Antibody Fv mutations against a Flavobacteriaceae antibiotic biosynthesis monooxygenase

Target sequence: MIQTQPGIELTVEFTLKPNVLKAFEAILLPHLERVAAEETCITLIANRDPQNETRYMLYERWENQEEFTTVQMKRSYRIPYEEQIKPFEAAPRKVSIWKATFVQTK

Starting Fv (heavy chain HC and light chain LC, each numbered sequentially): VH: QVQLVESGGNVVQPGRSLRLSCTASGFTFSSVAMHWVRQAPDKGLEWVAIIYRSGLEKFYADSVKGRFTISRDNSKDTLYLQMNSLRAEDTAVYYCAKTGERRELKGYMQVWGQGTTVTVSS VL: DIQMTQSPSTLSASVGDRVTITCRASQSVYTYFAWYQQKPGKAPKLLIYKASSLLSGVPSRFSGSGSGTEFTLTISGLQPDDFATYYCQQNLDLPTFGQGTKVEIK

Predicted complex (target, then binder):
Amino acid sequence: MIQTQPGIELTVEFTLKPNVLKAFEAILLPHLERVAAEETCITLIANRDPQNETRYMLYERWENQEEFTTVQMKRSYRIPYEEQIKPFEAAPRKVSIWKATFVQTK
Amino acid sequence: QVQLVESGGNVVQPGRSLRLSCTASGFTFSSVAMHWVRQAPDKGLEWVAIIYRSGLEKFYADSVKGRFTISRDNSKDTLYLQMNSLRAEDTAVYYCAKTGERRELKGYMQVWGQGTTVTVSS
Amino acid sequence: DIQMTQSPSTLSASVGDRVTITCRASQSVYTYFAWYQQKPGKAPKLLIYKASSLLSGVPSRFSGSGSGTEFTLTISGLQPDDFATYYCQQNLDLPTFGQGTKVEIK
């Protein structure tokens, strides 16, 4: 028995209003602590663009795609986060789905 | 050697306030989420609140929302519960509990303190 | 809130018996589920996490099974030390406990 549900890999790219980075991180970073507490969250990396503080990117790896879509994306704690973060965005965030073709970690 | 010790339980009148403390030792306090759970006399367990590692992300049971505040001081390895507007139904033994450090145990209350008793009566 | 209903409320058994306690969730909790043991005057102790995983140091006579809405704790070969109240708990959303099952030794 070698067939399992595949994991999911995604990037989330934010486009922020000017001069909101500190306030944005004050909402985002505590929320990411909650997300990282999930057993099925393999990798969660938040990234600033060092040349443009209106660009922010998350890289996420989740263990199981079905569990991600049926459980994780429906978590009730995401609702207030989404309401609080919306005022900082100048444009809708871009979510991209990826397939890993090579992985090396320590 | 992992240890959680609650304190601050007392007898108080309805409408008053009380602050509970939970002192932690034998593990990295700042790496785990912490809970408060209560048990009324001769009753079952009731979850009260959770606080995540940095102290900024918190959630409460509906029965205490707006009246109780969970907080932590990671420099003192101490968890707190500020209880305002106390009611008779808040009478219980209050336990603190830590989640596990291992990935599979992060969602589970692995180690509990021995409890502190709060009695709210007129 | 996700309601957890245990049965029976009280159970009498002899040393050596096989004992079964059941817990029903008001909606699927997948395997986000645990069992706790509590002796009089003592704090609860975690026995089983993720529905069926035995915590290190818990005797192998304890086992858990189930997923979704129906869960079972089994004690195979009941011992005097097993006289206690047992609580089920879901952690899919904000935690809730069952009402407890008191196991009495005959």

All structures and outcomes here are computed predictions, and no affinity was measured.

1. The first candidate had serine in place of HC Glu104, lysine in place of LC Thr31 and glutamate in place of LC Tyr32. It ranked far lower than the starting design, which remained the running best. No reliable complex could be modelled. Of the three original residues, only LC Tyr32 had made substantial contacts, hydrogen bonding to target Glu67 and Gln72 and resting against Val71. Putting an acid near target Glu67 may have been costly, though the mutations were not separated.

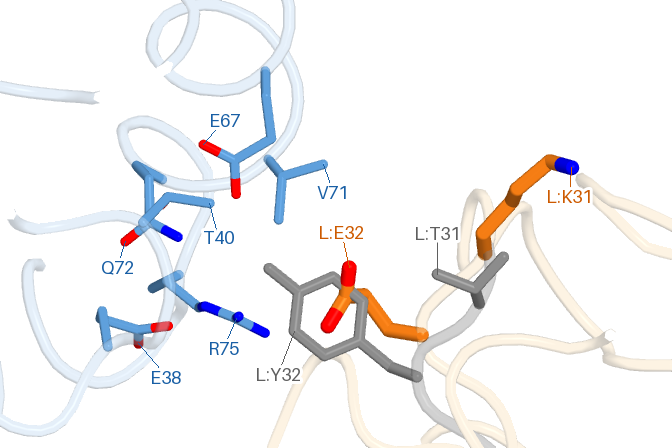
Glutamate in place of LC Tyr32 and lysine in place of LC Thr31 near target Glu67, Val71 and Gln72, with old side chains gray, new ones orange and target residues blue. Each close-up shows one of several predicted models, with close polar atoms joined by dashes; the text follows the consensus of the predictions, so the two can differ.

2. With asparagine in place of LC Asp93, predicted binding was reduced. Both side chains hydrogen bonded to target Ser76, so the contacts do not explain the difference. The two are nearly the same shape, which suggests that the negative charge mattered, perhaps because target Arg75 is nearby.

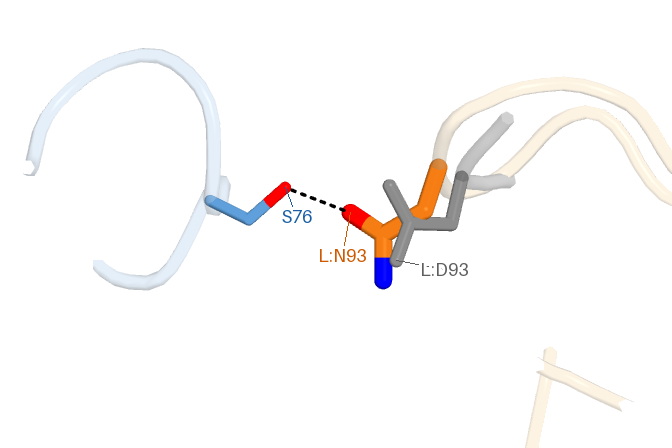
Asparagine in place of LC Asp93, beside target Ser76.

3. This candidate combined phenylalanine in place of HC Leu56, isoleucine in place of LC Tyr30 and arginine in place of LC Tyr32. Computed binding went down sharply. HC Phe56 still met target Pro30, but LC Ile30 only grazed target Val71, which the tyrosine had covered. LC Arg32 traded the old hydrogen bonds and Val71 contact for salt bridges to target Glu38 and Glu39, and sat close to the like charge of Arg75. Those bridges may have been poor compensation for removing two aromatic rings.

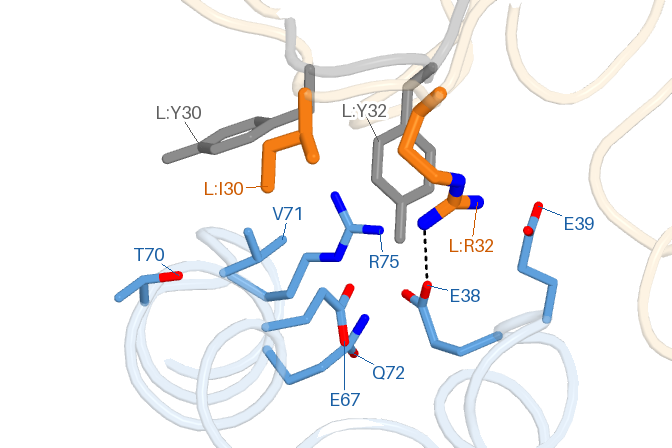
Arginine in place of LC Tyr32 and isoleucine in place of LC Tyr30, with target Glu38, Glu39, Val71 and Arg75.

4. Next came lysine in place of HC Arg103, asparagine in place of LC Tyr30 and isoleucine in place of LC Leu92. Predicted affinity fell. The lysine kept the salt bridge to target Glu63 but lost arginine's hydrogen bond to the backbone of target Glu39. Both new LC residues touched target Val71, while LC Lys50 no longer lay against target Glu39. A looser hold on that acidic loop is one possible cause, since lysine cannot match arginine's spread of hydrogen bond donors.

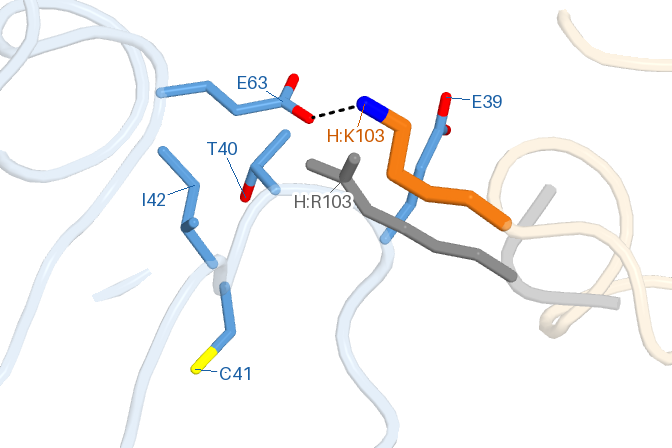
Lysine in place of HC Arg103, near target Glu39 and Glu63.

5. Glutamate in place of HC Tyr52, together with glutamine in place of LC Leu92, ranked far lower. The prediction gave no trustworthy docking. HC Tyr52 had lain across target Arg34 and Ala37 and hydrogen bonded to the arginine, whereas LC Leu92 had bonded to target Arg75 only through backbone. Losing the ring is the likelier culprit, as glutamate offers a partner for arginine but no broad face to lay on a helix.

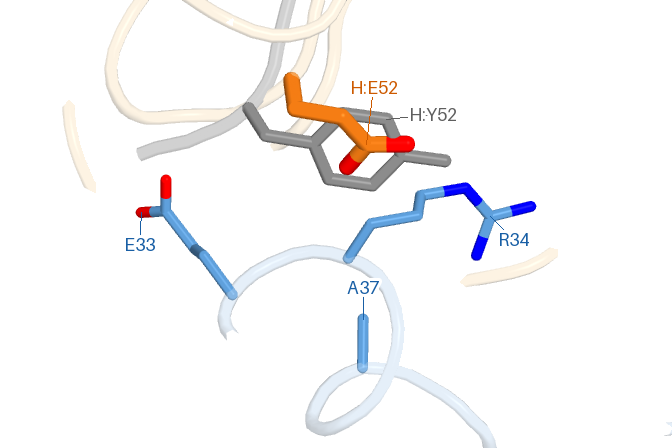
Glutamate in place of HC Tyr52, with target Glu33, Arg34 and Ala37.

6. This candidate carried glutamate in place of HC Ala33 and tyrosine in place of LC Leu92. Predicted binding was improved, and it became the running best. LC Tyr92 kept the backbone hydrogen bond to target Arg75 and added side-chain contact with Val71 and Arg75. HC Glu33 merely brushed target Ala37. Elsewhere, HC Tyr52 reached target Glu33 and HC Leu56 gained target Leu29 and a backbone bond to Glu33, although contacts with target Tyr77 and Ala37 were lost by other HC residues. An aromatic ring suits both valine and arginine, but the gain belongs to the pair of mutations.

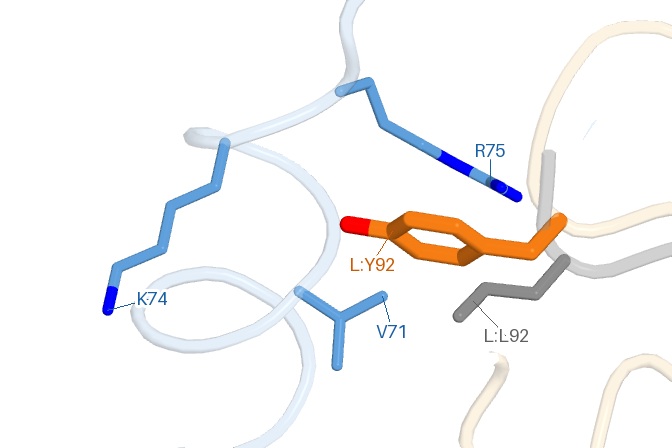
Tyrosine in place of LC Leu92, beside target Val71, Lys74 and Arg75.

7. Arginine went in place of both HC Tyr52 and HC Ser54, with leucine in place of LC Tyr92. Predicted affinity fell steeply. The complex could not be placed with confidence. The candidate gave up the tyrosine spanning target Glu33, Arg34 and Ala37, the serine that hydrogen bonded to target Glu33, and the newly added LC ring. The arginines might have paired with target Glu33, but could also have repelled its neighbor Arg34.

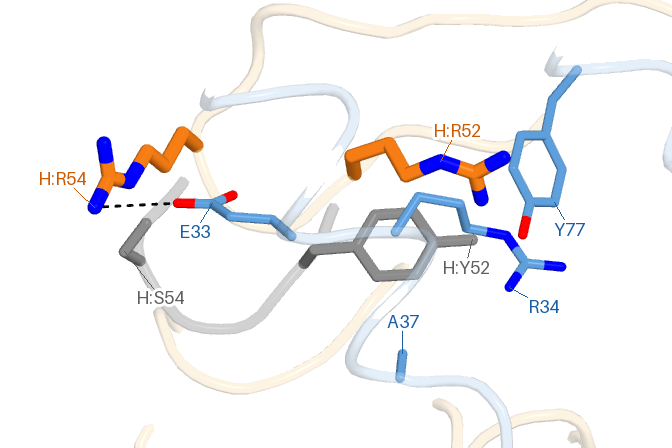
Arginine in place of HC Tyr52 and HC Ser54, near target Glu33, Arg34, Ala37 and Tyr77.

8. Lysine in place of LC Thr31, now on its own, left predicted binding essentially unchanged and was not kept. Neither residue made steady contact with the target. This suggests that the same mutation had little to do with the result of candidate 1.

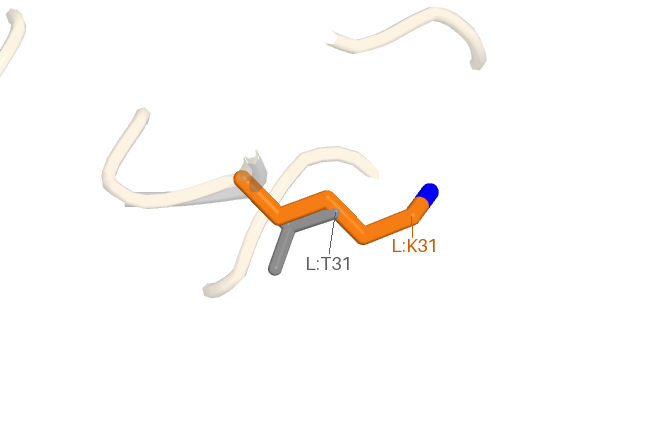
Lysine in place of LC Thr31, with no target residue close enough to be drawn.

9. With phenylalanine in place of HC Leu56 as the only mutation, computed binding went down. Leucine had touched both Leu29 and Pro30 on the target helix. Phenylalanine kept Pro30 and the backbone bond to target Glu33, but lost Leu29. A branched aliphatic side chain apparently fitted this small hydrophobic patch better than a larger, flat ring.

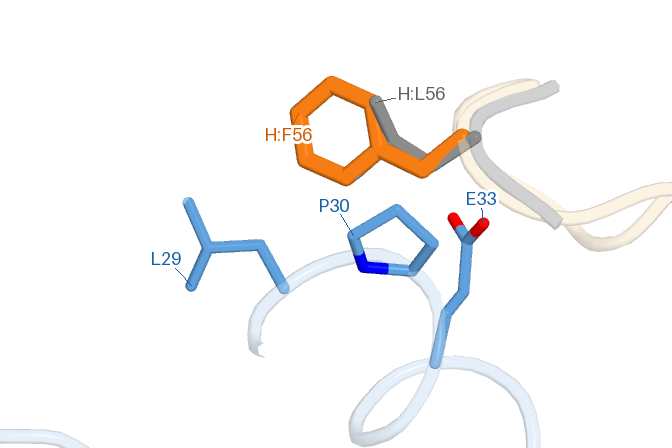
Phenylalanine in place of HC Leu56, with target Leu29, Pro30 and Glu33.

10. Three mutations came together: aspartate in place of HC Gly55, serine in place of HC Phe59 and tryptophan in place of LC Tyr30. The candidate ranked much lower. The Fv shifted on the target. LC Trp30 spread from target Val71 onto Glu66 and Glu67, but HC Asp55 found no steady partner and HC Ser59 lost phenylalanine's contact with target Arg34. HC Tyr52 also lost its hydrogen bond to that arginine and its contacts with target Glu33 and Ala37. New salt bridges elsewhere seemingly could not offset this displacement.

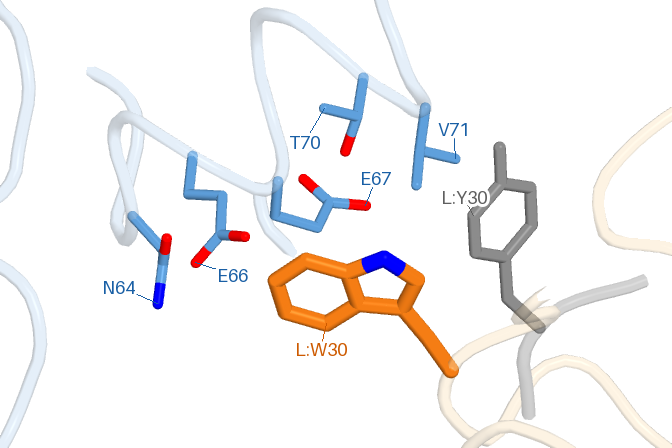
Tryptophan in place of LC Tyr30, near target Glu66, Glu67 and Val71.

11. Arginine in place of LC Lys50 greatly reduced predicted binding. Locally it looked richer, keeping the salt bridge to target Glu39 while adding one to Glu63 and a hydrogen bond to the Glu39 backbone. Across the interface, however, HC Leu56 lost target Leu29, and both it and HC Glu57 lost their backbone bonds to target Glu33. The larger side chain may have tilted the Fv away from that helix.

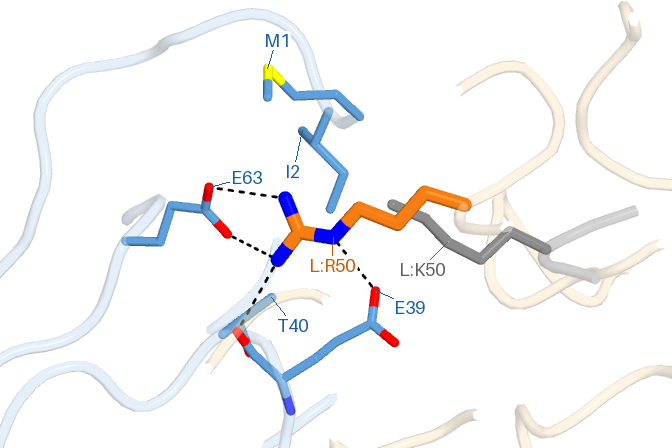
Arginine in place of LC Lys50, beside target Glu39, Thr40 and Glu63.

12. When phenylalanine went in place of HC Ser54, predicted affinity rose, giving a new running best. The serine's side-chain hydrogen bond to target Glu33 disappeared, but the backbone bond survived and the ring settled against that glutamate. HC Leu56 gained contact with it too. Covering the glutamate's carbon atoms was probably worth more than a hydroxyl bond that water could also supply.

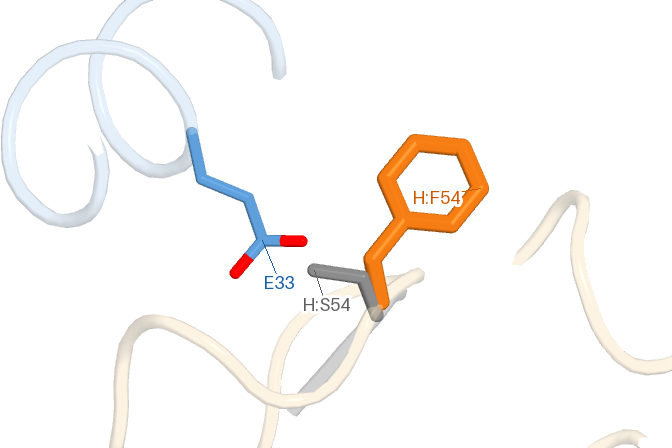
Phenylalanine in place of HC Ser54, beside target Glu33.

13. Tyrosine in place of HC Gly55 sent computed binding far down. Glycine had scarcely met target Glu33, whereas tyrosine lay against Leu29, Pro30 and Glu33. Those were exactly the target residues that HC Leu56 now lost, so the ring seems to have displaced a well-fitted neighbor. The loop may also need glycine's backbone freedom.

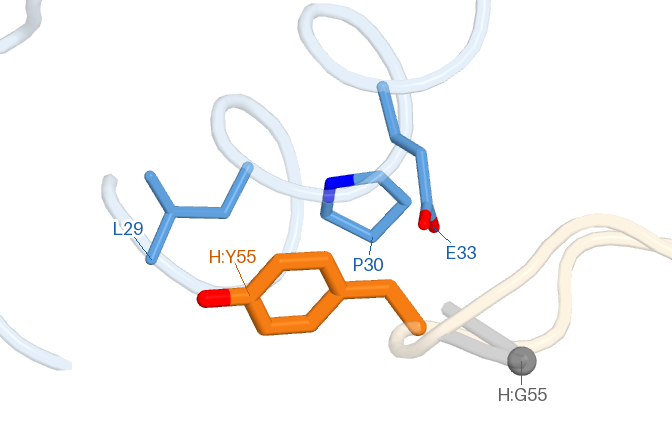
Tyrosine in place of HC Gly55, with target Leu29, Pro30 and Glu33.

14. Arginine in place of HC Lys106 ranked about level with the running best and was not carried forward. Lysine had skimmed target Ala36, Ala37 and Glu39, and arginine made firmer contact with Ala37. Neither formed a salt bridge, which may be why the choice of basic residue mattered so little.

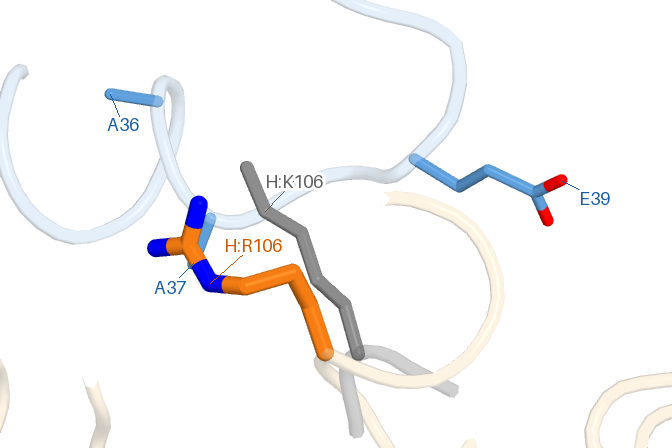
Arginine in place of HC Lys106, near target Ala36, Ala37 and Glu39.

15. This candidate paired isoleucine in place of HC Phe54 with glutamine in place of HC Gly55. Predicted binding was heavily reduced. No dependable binding mode emerged. The ring over target Glu33 was gone, and either mutation could have distorted the loop. Still, every candidate that replaced HC Gly55 had ranked far lower, which points to that position.

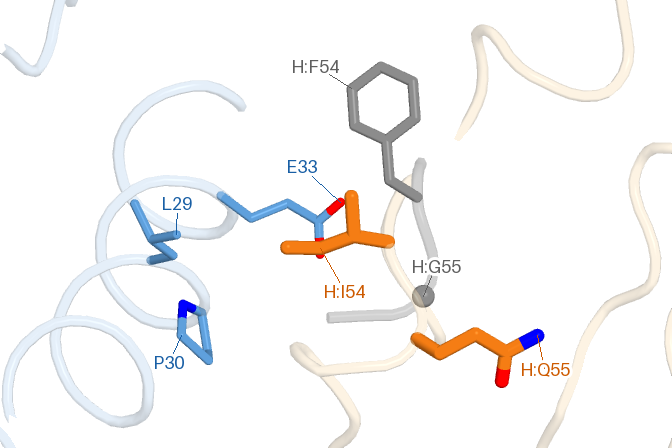
Isoleucine in place of HC Phe54 and glutamine in place of HC Gly55, laid onto the earlier design's pose near target Leu29, Pro30 and Glu33.

16. With phenylalanine in place of LC Tyr32, predicted affinity stayed about the same, and the running best stood. Removing the hydroxyl ended the hydrogen bonds to target Glu67 and Gln72, while the ring kept its contact with Arg75 and picked up Val71. The ring therefore seems to be the useful part, consistent with the poor ranking of candidates carrying glutamate or arginine here.

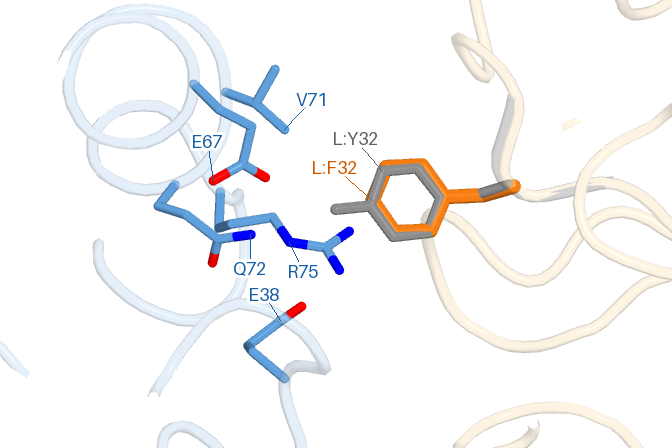
Phenylalanine in place of LC Tyr32, with target Glu67, Val71, Gln72 and Arg75.

17. This candidate had alanine in place of HC Glu57, histidine in place of LC Tyr30 and phenylalanine in place of LC Tyr32. Computed binding went up, making it the running best. HC Ala57 lost contact with target Pro30 but kept the backbone bond to Glu33. LC His30 still met target Val71, and LC Phe32 sat as in candidate 16. Since that mutation was neutral alone, the gain probably involved one or both of the others. The contacts do not account for it, though removing an acid near target Glu33 may have eased repulsion.

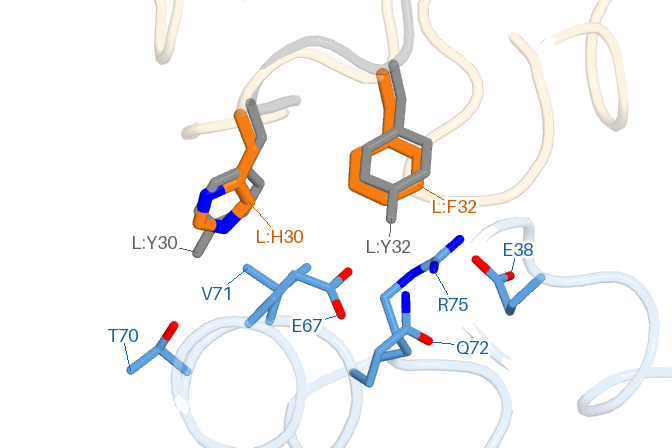
Phenylalanine in place of LC Tyr32 and histidine in place of LC Tyr30, near target Glu67, Val71 and Arg75.

18. On the HC, phenylalanine went in place of Leu56, tyrosine in place of Arg103 and phenylalanine in place of Glu104. Predicted affinity fell a long way. HC Phe56 again missed target Leu29. HC Tyr103 still touched target Glu39 but lost both the bond to its backbone and the salt bridge to Glu63, while HC Phe104 stayed as peripheral as the glutamate. Removing the positive charge from this acidic site plausibly added to the cost already seen at position 56.

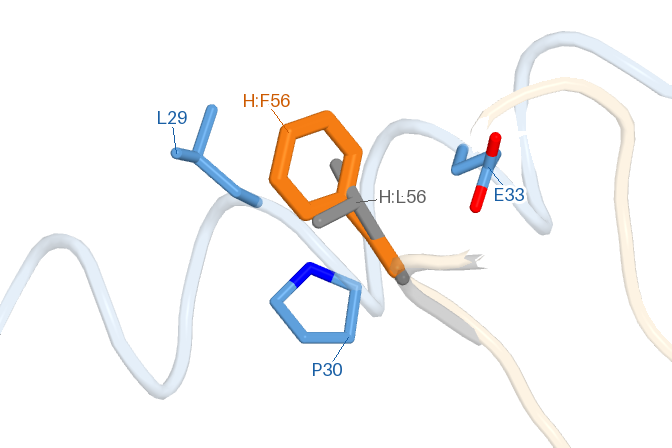
Phenylalanine in place of HC Leu56, beside target Leu29, Pro30 and Glu33.

The best design overall was candidate 17, with a confidently predicted interface and a ranking far above the start. It carried Glu33, Phe54 and Ala57 as HC mutations, and His30, Phe32 and Tyr92 as LC mutations.

Final sequence: VH: QVQLVESGGNVVQPGRSLRLSCTASGFTFSSVEMHWVRQAPDKGLEWVAIIYRFGLAKFYADSVKGRFTISRDNSKDTLYLQMNSLRAEDTAVYYCAKTGERRELKGYMQVWGQGTTVTVSS VL: DIQMTQSPSTLSASVGDRVTITCRASQSVHTFFAWYQQKPGKAPKLLIYKASSLLSGVPSRFSGSGSGTEFTLTISGLQPDDFATYYCQQNYDLPTFGQGTKVEIK

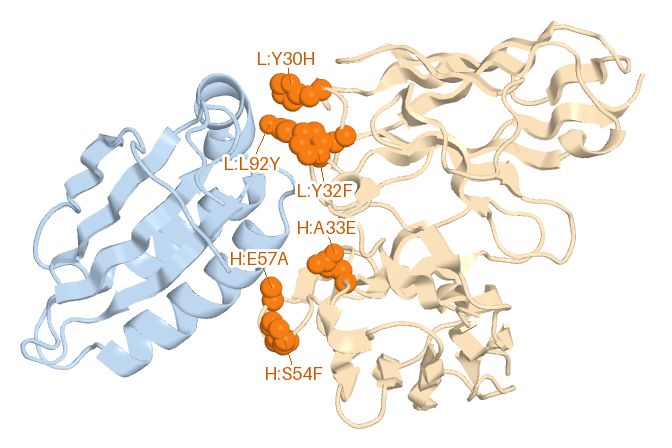
The whole final complex, with the target pale blue, the binder pale orange and side chains that differ from the start as orange spheres.

The predictions favored a binder that held three parts of this target together. Along the helix from target Leu29 to Ala37, they favored aromatic rings at HC 52, 54 and 59, leucine at HC 56, and glycine at HC 55, with the loop's backbone hydrogen bonded to target Glu33. At the acidic patch of target Glu39 and Glu63, they favored arginine at HC 103 and lysine at LC 50, and even swapping one basic residue for the other ranked lower. Around target Val71, Arg75 and Ser76, they favored rings at LC 30, 32 and 92 and aspartate at LC 93, with the hydroxyl at LC 32 dispensable.

They disfavored a side chain at HC 55, phenylalanine at HC 56, and candidates with charged residues replacing the rings at HC 52 or LC 32. Extra salt bridges or bulk did not improve predicted binding when they came with a loss of the heavy chain's contacts on the target helix.